The target was a cytochrome c (mono- and diheme variants) from Bacteroidia, with this sequence: MRINKIAILLLAVALSACGGKGNSGQQQSEPTKQTSGNAVTETKSASADMSNHPGKKVYDSVCLACHMADGSGVPGMHPPLIDTDWVTGDKERLIKITLEGLSGKIEVKGEVYNSLMPPHSHLSDKQIADVLTYIRKSFGNNASEVTKEEVQNVRNDS

The starting design was an 86-residue helical minibinder: QNLPPKEAAKKIEEEFQAALDEALKNGKSEEELLKIIQEYMGKLYKLYQKMKPGDPEEAKKLYEEYFKNLSEINLEYLEKFEAKNQ

Predicted complex (target, then binder):
């Protein structure tokens, strides 16, 4: 009897539908945290095409040469931007790395990288917010935007 | 052939700007400009890798300085390309 193979698949799908919000969304009971910053960029309905996003030009100018047009990086030299906690995780860490650069050994998706990522502090807060939003929403990633104010806060936090 | 590292980096920047000037003048596509950008940014990184064993502090400093220079050139020329295609 091979009847039970399908039931395992259904359980996994149901659980993942609820986990996306993280912190009990009810901390948004302070709705002021979420209202004004998000309304500007996502006026279109469910799917925005990132090819016209203002971050793409910044990406092409300063990121593409190392991370490639598709965000794949270069194995052993420049880490991928796809589905890694370095990109989709803590925004303040990502902003800080972008502003200040990164050197030393890190592990990304099971590979060790020891390359130099240079600082990008010469870019404006808006340019950094735009490119990090582009990266976090491209290459198959599905992470939240980075706002100009979030970049400004990290830059001012000496 | 074995230019001092600072002269090698400056030559990379100068050749890069000349290549972008020529591409823009000849009406090259954005894809062709991006290939030039990748080529010269790659040359700069290879220079860094070559220097790192001998003087890692100078290698880092020189790469970061010229990376900033080339990235500013990139932003300028991609804007010029957009304006020309408007």
């Amino acid at each position: 009897m091979r009847i039970n193979k399908i039931a395992i698949l259904l359980l996994a799908v149901a659980l993942s539908a609820c986990g996306g919000k993280g912190n009990s969304g009810q901390q948004q009971s302070e709705p002021t945290k979420q209202t004004s910053g998000n309304a500007v960029t996502e006026t279109k309905s469910a799917s925005a095409d990132m090819s016209n996003h203002p971050g793409k030009k910044v990406y092409d100018s300063v990121c593409l040469a190392c991370h490639m047009a598709d965000g794949s990086g270069v194995p052993g030299m420049h880490p991928p931007l796809i589905d890694t906690d370095w990109v989709t995780g803590d925004k303040e860490r990502l902003i800080k790395i972008t502003l200040e650069g990164l050197s030393g050994k890190i592990e990304v998706k099971g590979e060790v990288y020891n390359s130099l990522m240079p600082p990008h502090s010469h870019l404006s807060d808006k340019q950094i917010a735009d490119v990090l939003t582009y990266i976090r929403k491209s290459f198959g990633n599905n992470a939240s935007e980075v706002t100009k104010e979030e970049v400004q806060n990290v830059r001012n936090d000496s | 052939q074995n230019l001092p590292p600072k002269e090698a980096a400056k030559k990379i920047e100068e050749e890069f700007q000349a290549a972008l000037d020529e591409a823009l003048k000849n009406g090259k596509s954005e894809e062709e400009l991006l290939k030039i950008i990748q080529e010269y940014m790659g040359k700069l990184y290879k220079l860094y890798q070559k220097m790192k064993p001998g003087d890692p502090e100078e290698a880092k400093k020189l790469y970061e300085e010229y990376f900033k220079n080339l990235s500013e050139i990139n932003l300028e020329y991609l804007e010029k390309f957009e304006a020309k295609n408007q």

The site combined a helical stretch of the target, from Lys56 to Cys66, with loops carrying Met77, His78, Leu116, Pro118, Pro119, His120 and His122. The binder faced it with helices 2 and 3. All structures and binding effects were computed predictions, and none was measured. Each design was built on and compared with the current lead, which at first was the starting sequence.

## Design 1: Gln17→Arg/Gln38→Met/Ser71→Thr

Gln17 in helix 1 had no steady target contact, while Gln38 in helix 2 lay against target Leu64 and Ala65. Ser71 in helix 3 touched target Val62 and hydrogen-bonded to His122. The predicted binding outlook was positive, and this design became the current lead.

Met38 reached target Leu64 and Met68, Thr71 kept both serine contacts, and binder Glu72 now met target His122. Arg17 stayed off the interface. Methionine plausibly suited its nonpolar neighbours better than glutamine, but no mutation was tested alone.

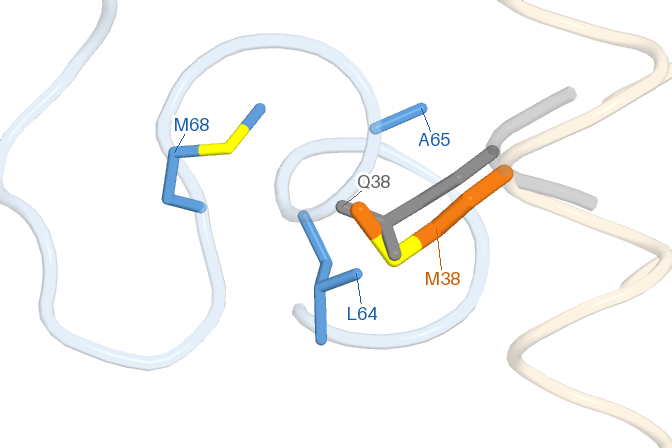
Gln38→Met beside target Leu64, Ala65 and Met68, with the old side chain gray, the new one orange and target residues blue. Dashes in these pictures mark polar contacts in a single prediction; only those that persist from model to model count as bonds in the text.

## Design 2: Leu75→His

Leu75 in helix 3 rested against target Ser61. The prediction flagged this design as probably looser than the current lead, and it was dropped.

His75 only grazed Ser61, and target His122 lost both its hydrogen bond to binder Thr71 and its contact with Glu72. A rigid, polar ring may have fitted poorly enough to disturb its neighbours.

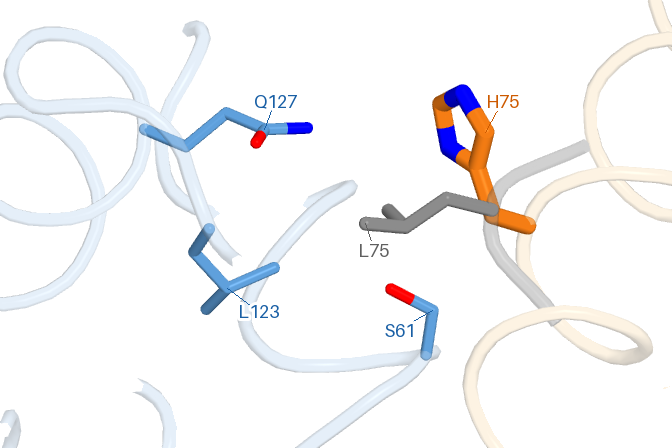
Leu75→His with target Ser61, Leu123 and Gln127.

## Design 3: Tyr45→Thr/Lys68→Asn

Tyr45 in helix 2 lay against target Met77 and His78, and Lys68 in helix 3 touched target His122. As modelled, the pair appeared to impair binding severely and was not kept.

Thr45 made no steady contact, whereas Asn68 still touched His122 and added a hydrogen bond to it. The likelier cause was losing the tyrosine ring, whose reach threonine cannot match.

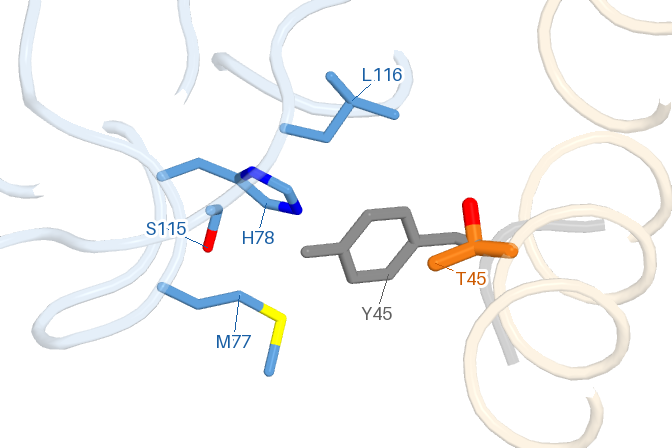
Tyr45→Thr with target Met77, His78, Ser115 and Leu116.

## Design 4: Lys52→Gly/Tyr63→Ala

Lys52 in helix 2 brushed target Asn114, and Tyr63 in helix 3 covered target Leu116 and Pro118. Once both mutations were in the sequence, predicted affinity was far lower, so the current lead stood.

The binder could not be placed reliably, leaving no new contacts to read. Alanine may have stripped away aromatic packing, and the flexibility of glycine may have destabilized helix 2.

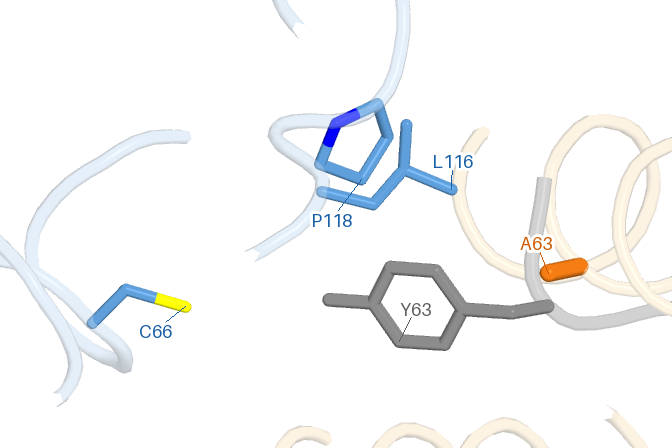
Tyr63→Ala with target Cys66, Leu116 and Pro118.

## Design 5: Glu79→Asp

Glu79 in helix 3 had no steady partner on the target. Swapped into the current lead, aspartate boosted predicted binding and was carried forward.

Asp79 formed a salt bridge with target Lys57. The charge was unchanged, so the shorter side chain probably held its carboxylate in a better position.

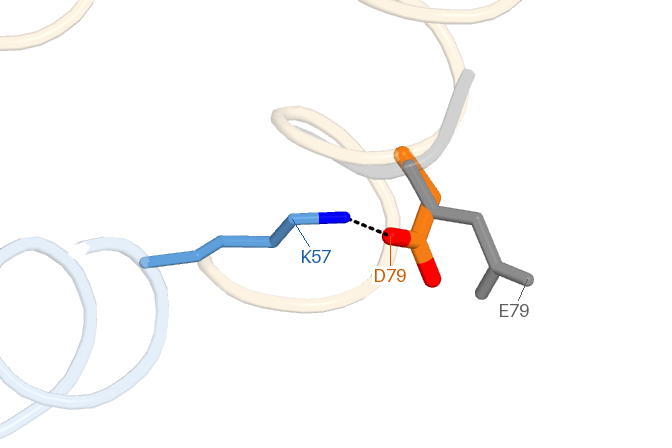
Glu79→Asp with target Lys57.

## Design 6: Phe16→Leu/Lys52→His

Phe16 in helix 1 was off the interface, and Lys52 only skimmed target Asn114. The variant was predicted to bind more tightly than the current lead and replaced it.

Neither new residue touched the target steadily, but binder Leu75 gained contact with target Val58, and Asp79 settled against target Lys57. An indirect adjustment of the helices was possible, though the contacts did not show which mutation mattered.

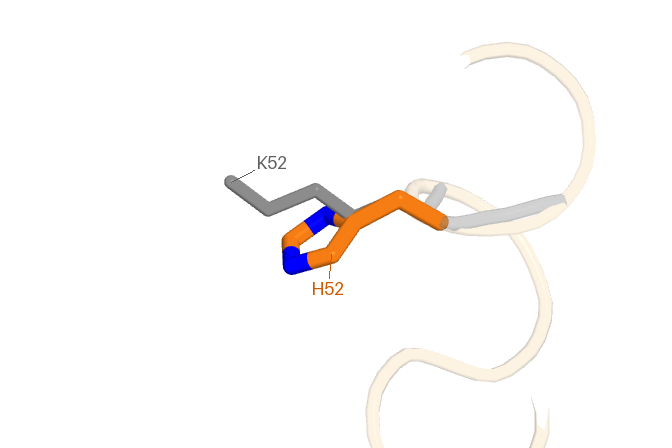
Lys52→His, with the old binder laid onto the new pose and no target residue close enough to draw.

## Design 7: Lys43→Trp

Lys43 in helix 2 made no lasting target contact. The computed binding outlook was neutral, and the mutation was not kept.

The binder shifted on the target, yet Trp43 found no steady partner either. The large ring apparently had nothing to bury itself against.

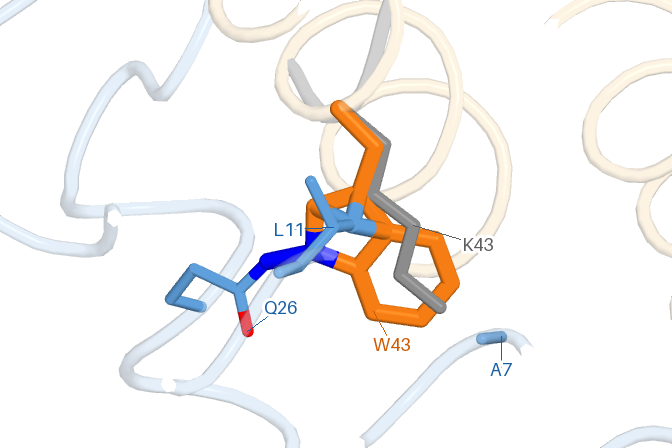
Lys43→Trp with target Ala7, Leu11 and Gln26, the old binder laid onto the new pose.

## Design 8: Phe67→Pro/Leu75→Arg

In helix 3, Phe67 sat among target Val62, Pro118 and His120, and Leu75 met target Val58 and Ser61. The prediction flagged the pair as probably much looser than the current lead, and it was dropped.

No dependable bound arrangement emerged. Proline lacks the backbone hydrogen that a helix needs, and arginine put a charge beside a valine, so either could have been responsible.

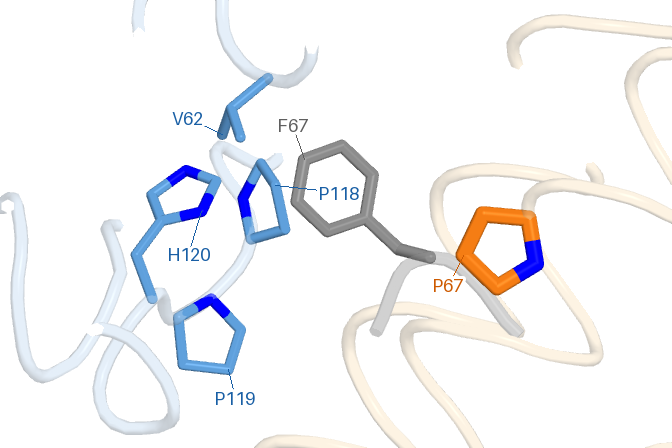
Phe67→Pro with target Val62, Pro118, Pro119 and His120.

## Design 9: Ile37→Met/Phe67→His

Ile37 in helix 2 grazed target Asp60, while Phe67 spanned target Val62, Pro118 and His120. In the model, these mutations appeared to impair binding, and the current lead stood.

Met37 had no steady contact, and His67 retained only Pro118. Binder Thr71 lost its hydrogen bond, and Leu75 and Asp79 no longer lay against target Val58 and Lys57, respectively. The smaller, polar ring may have filled the space poorly, although Met37 could have contributed.

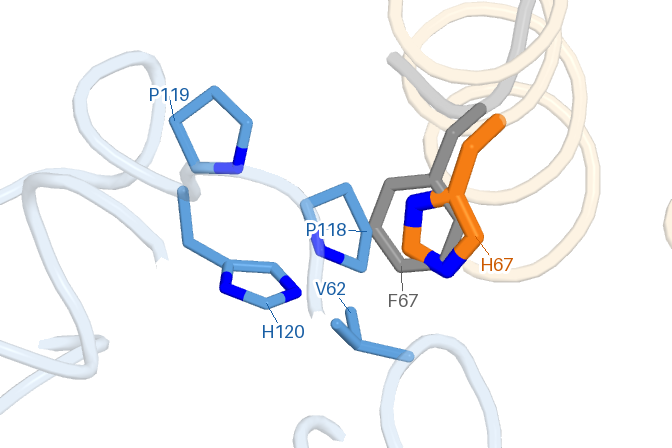
Phe67→His with target Val62, Pro118, Pro119 and His120.

## Design 10: Ala18→Lys/Phe67→His/Leu75→Met

Ala18 in helix 1 had no target partner. Phe67 touched target Val62, Pro118 and His120, and Leu75 touched target Val58 and Ser61. With all three mutations in place, expected affinity was lower, and none was kept.

Lys18 stayed off the interface and Met75 preserved the leucine's contacts, but His67 again held only Pro118. The repetition pointed toward the histidine without isolating it.

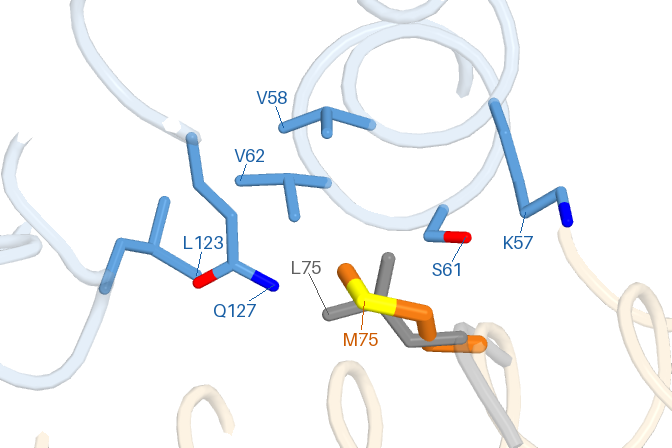
Leu75→Met among target residues including Lys57, Val58, Ser61 and Val62.

## Design 11: Glu31→Phe/Tyr48→Trp

In helix 2, Glu31 had no steady contact and Tyr48 leaned on target Leu116. Introduced into the current lead, the pair sharply impaired predicted binding and was dropped.

Trp48 still met Leu116, and Phe31 reached target Leu9 in a shifted pose. Binder Glu30 gained a salt bridge to target Lys56, and binder Lys60 engaged target Glu100 and Pro119. However, Tyr63 lost target Leu116, and Phe67 lost target Val62 and Pro118. The new contacts seemingly could not replace that aromatic packing.

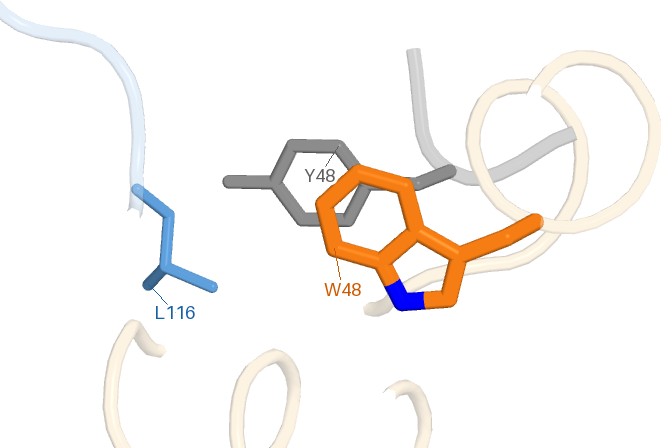
Tyr48→Trp with target Leu116.

## Design 12: Ile37→His

Ile37 made only glancing contact with target Asp60. The variant was expected to bind far less tightly than the current lead and was not kept.

His37 brushed target Asp60, Ser61 and Ala65 as the binder moved. Leu75 traded target Val58 for Lys57, Leu78 lost target Asp60, and Thr71 lost its hydrogen bond. Isoleucine may therefore have supported the seating of the helices despite touching the target so little.

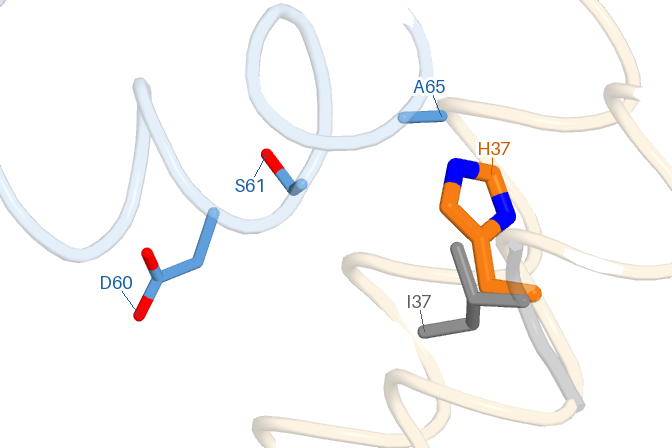
Ile37→His with target Asp60, Ser61 and Ala65, the old binder laid onto the new pose.

## Design 13: Asn74→Met

Asn74 in helix 3 lay against target Ser61 and hydrogen-bonded to its backbone. The predicted binding outlook was strongly negative, and the current lead stood.

The complex could not be modelled with confidence. Methionine is longer and lacks the amide, so a lost hydrogen bond, crowding or both were plausible causes.

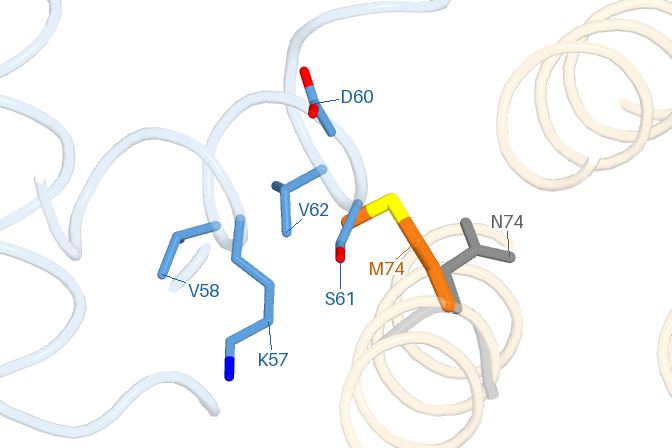
Asn74→Met near target Asp60, Ser61 and Val62, the variant laid onto the earlier design's pose.

## Design 14: Phe67→Ser/Lys68→Glu

Phe67 contacted target Val62, Pro118 and His120, and Lys68 contacted target His122. Once both were replaced, computed affinity was about unchanged, and the pair was not adopted.

Ser67 hydrogen-bonded to His122, which Glu68 also touched. In a shifted pose, Tyr45 reached target Pro118 and Tyr48 reached both Pro118 and Pro119. Meanwhile, Met41 lost target Ala65, and Lys60 and Tyr63 lost target Leu116. The repositioned tyrosines may have made up for the missing phenylalanine, a compensation not seen with His67.

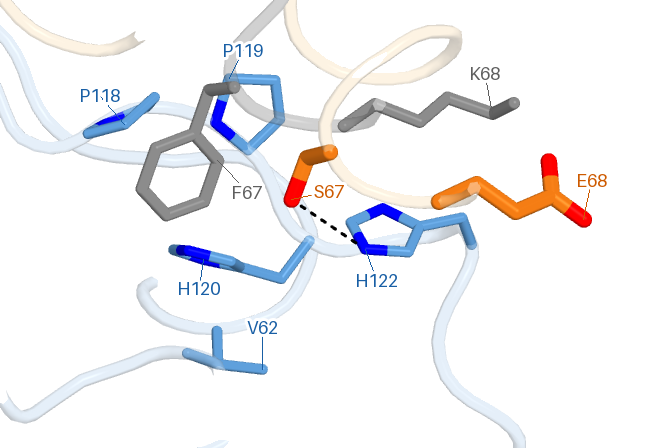
Phe67→Ser/Lys68→Glu with target Val62, Pro118, Pro119, His120 and His122.

## Design 15: Glu64→Ile/Leu75→Met/Asp79→Glu

Along helix 3, Glu64 touched target Pro118 and Pro119, Leu75 met target Val58 and Ser61, and Asp79 formed its salt bridge with target Lys57. Swapped into the current lead, the trio left predicted binding about the same and was not kept.

Ile64 retained only Pro119, Met75 kept both partners, and Glu79 touched Lys57 without the salt bridge. Thr71 lost its hydrogen bond, and Leu78 lost contact with target Lys57. The contacts did not explain why these losses cost so little, though the new nonpolar side chains may have offset them.

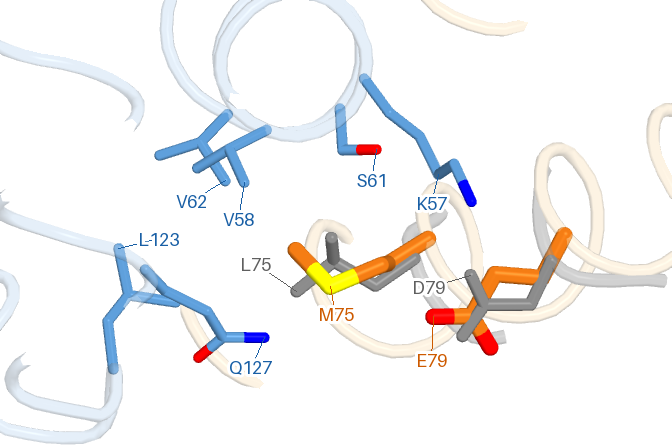
Leu75→Met/Asp79→Glu among target residues including Lys57, Val58 and Ser61.

## Design 16: Glu31→Asp/Lys35→Ala

Neither Glu31 nor Lys35, both in helix 2, engaged the target steadily. The variant was predicted to bind about as well as the current lead, which stayed in place.

Asp31 and Ala35 also found no partners, probably explaining the indifference.

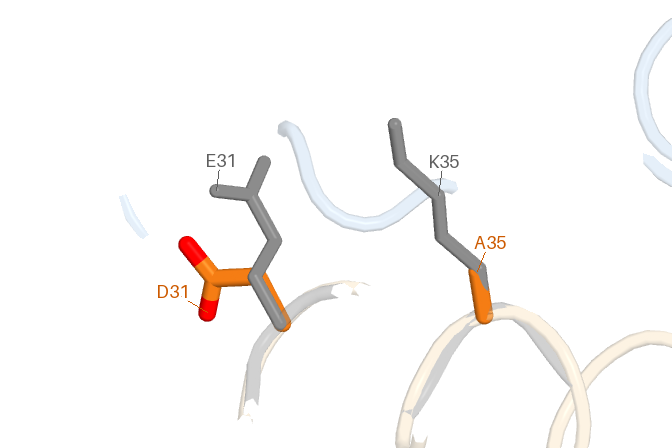
Glu31→Asp/Lys35→Ala, with the old binder laid onto the new pose and no target residue close enough to draw.

## Design 17: Glu39→Trp/Lys43→Asp/Lys68→Asn

Glu39 and Lys43 in helix 2 lacked steady contacts, while Lys68 touched target His122. The modelled binding outlook was neutral, and nothing was carried forward.

The pose changed, with Trp39 meeting target Lys5 and Ile8, outside the main site. Asp43 remained unpartnered, and Asn68 again hydrogen-bonded to His122. Its tolerance here supported the inference that Tyr45→Thr had caused the loss in design 3.

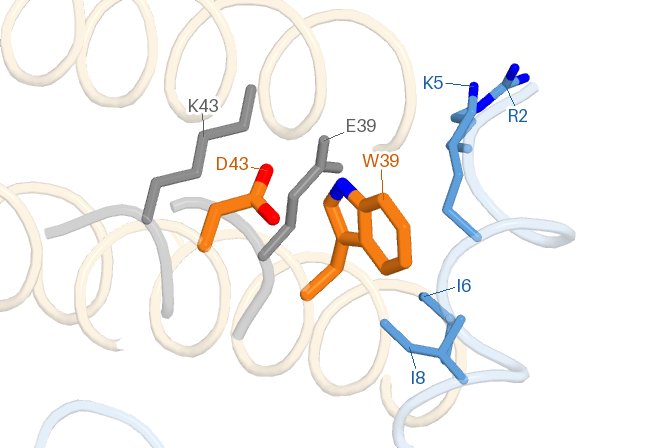
Glu39→Trp/Lys43→Asp with target Arg2, Lys5, Ile6 and Ile8.

## Design 18: Lys68→Thr/Thr71→His

Lys68 lay against target His122, while Thr71 hydrogen-bonded to that residue and touched target Val62. The prediction flagged this pair as probably far looser than the current lead, and it was dropped.

No trustworthy pose was obtained. Since position 68 had tolerated other residues, the likelier problem was a bulky histidine where serine and threonine had fitted.

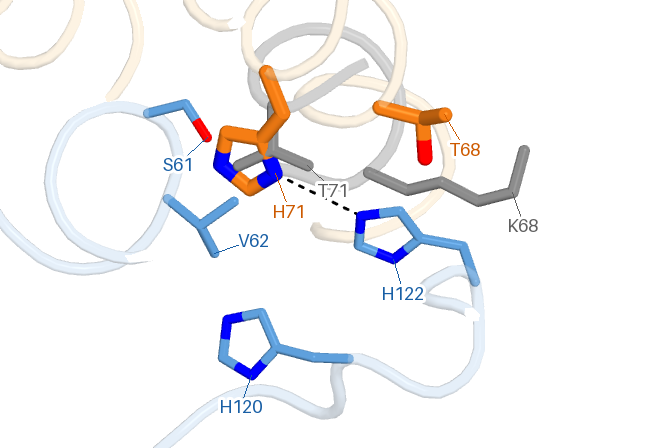
Lys68→Thr/Thr71→His with target Ser61, Val62, His120 and His122.

## The best design and what the predictions favored

Design 6 was the best overall, with a confidently modelled interface and far better predicted binding than the start. It carried Phe16→Leu/Gln17→Arg/Gln38→Met/Lys52→His/Ser71→Thr/Glu79→Asp.

Its sequence was: QNLPPKEAAKKIEEELRAALDEALKNGKSEEELLKIIMEYMGKLYKLYQKMHPGDPEEAKKLYEEYFKNLTEINLEYLDKFEAKNQ

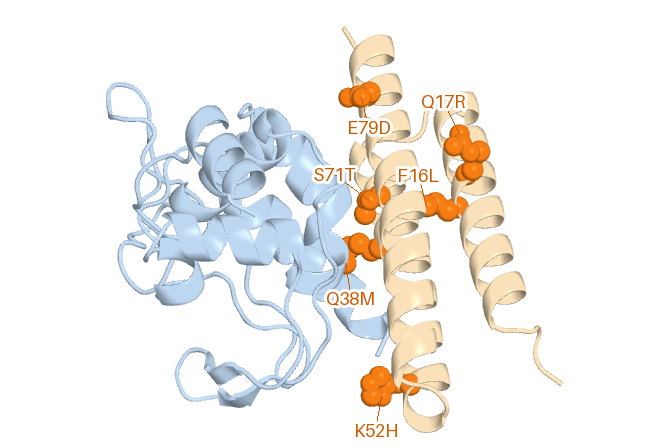
The whole final complex, with the target pale blue, the binder pale orange and side chains that differ from the start as orange spheres.

Against the target's loops, the predictions favored aromatic binder residues: Tyr45 on target Met77 and His78, Tyr48 and Tyr63 around target Leu116, and Phe67 between target Val62 and Pro118. Along the target's helical stretch, they favored nonpolar Met38 and Leu75, the amide of Asn74 at the backbone of target Ser61, and a short acid at binder position 79 for target Lys57. A small hydroxyl side chain at binder position 71 suited target Val62 and His122. Single mutations supported the choices at 37, 74, 75 and 79, while the others rested on combined changes.

The predictions disfavored histidine at binder positions 37 and 75, and probably at 67 and 71, as well as methionine at 74. Designs that shrank Tyr45 or Tyr63, put proline in helix 3, or enlarged positions 31 and 48 together also fared poorly. Removing Phe67 was tolerated only in a shifted pose where other rings reached the target's prolines, and adding large aromatic residues outside the main site brought no predicted gain.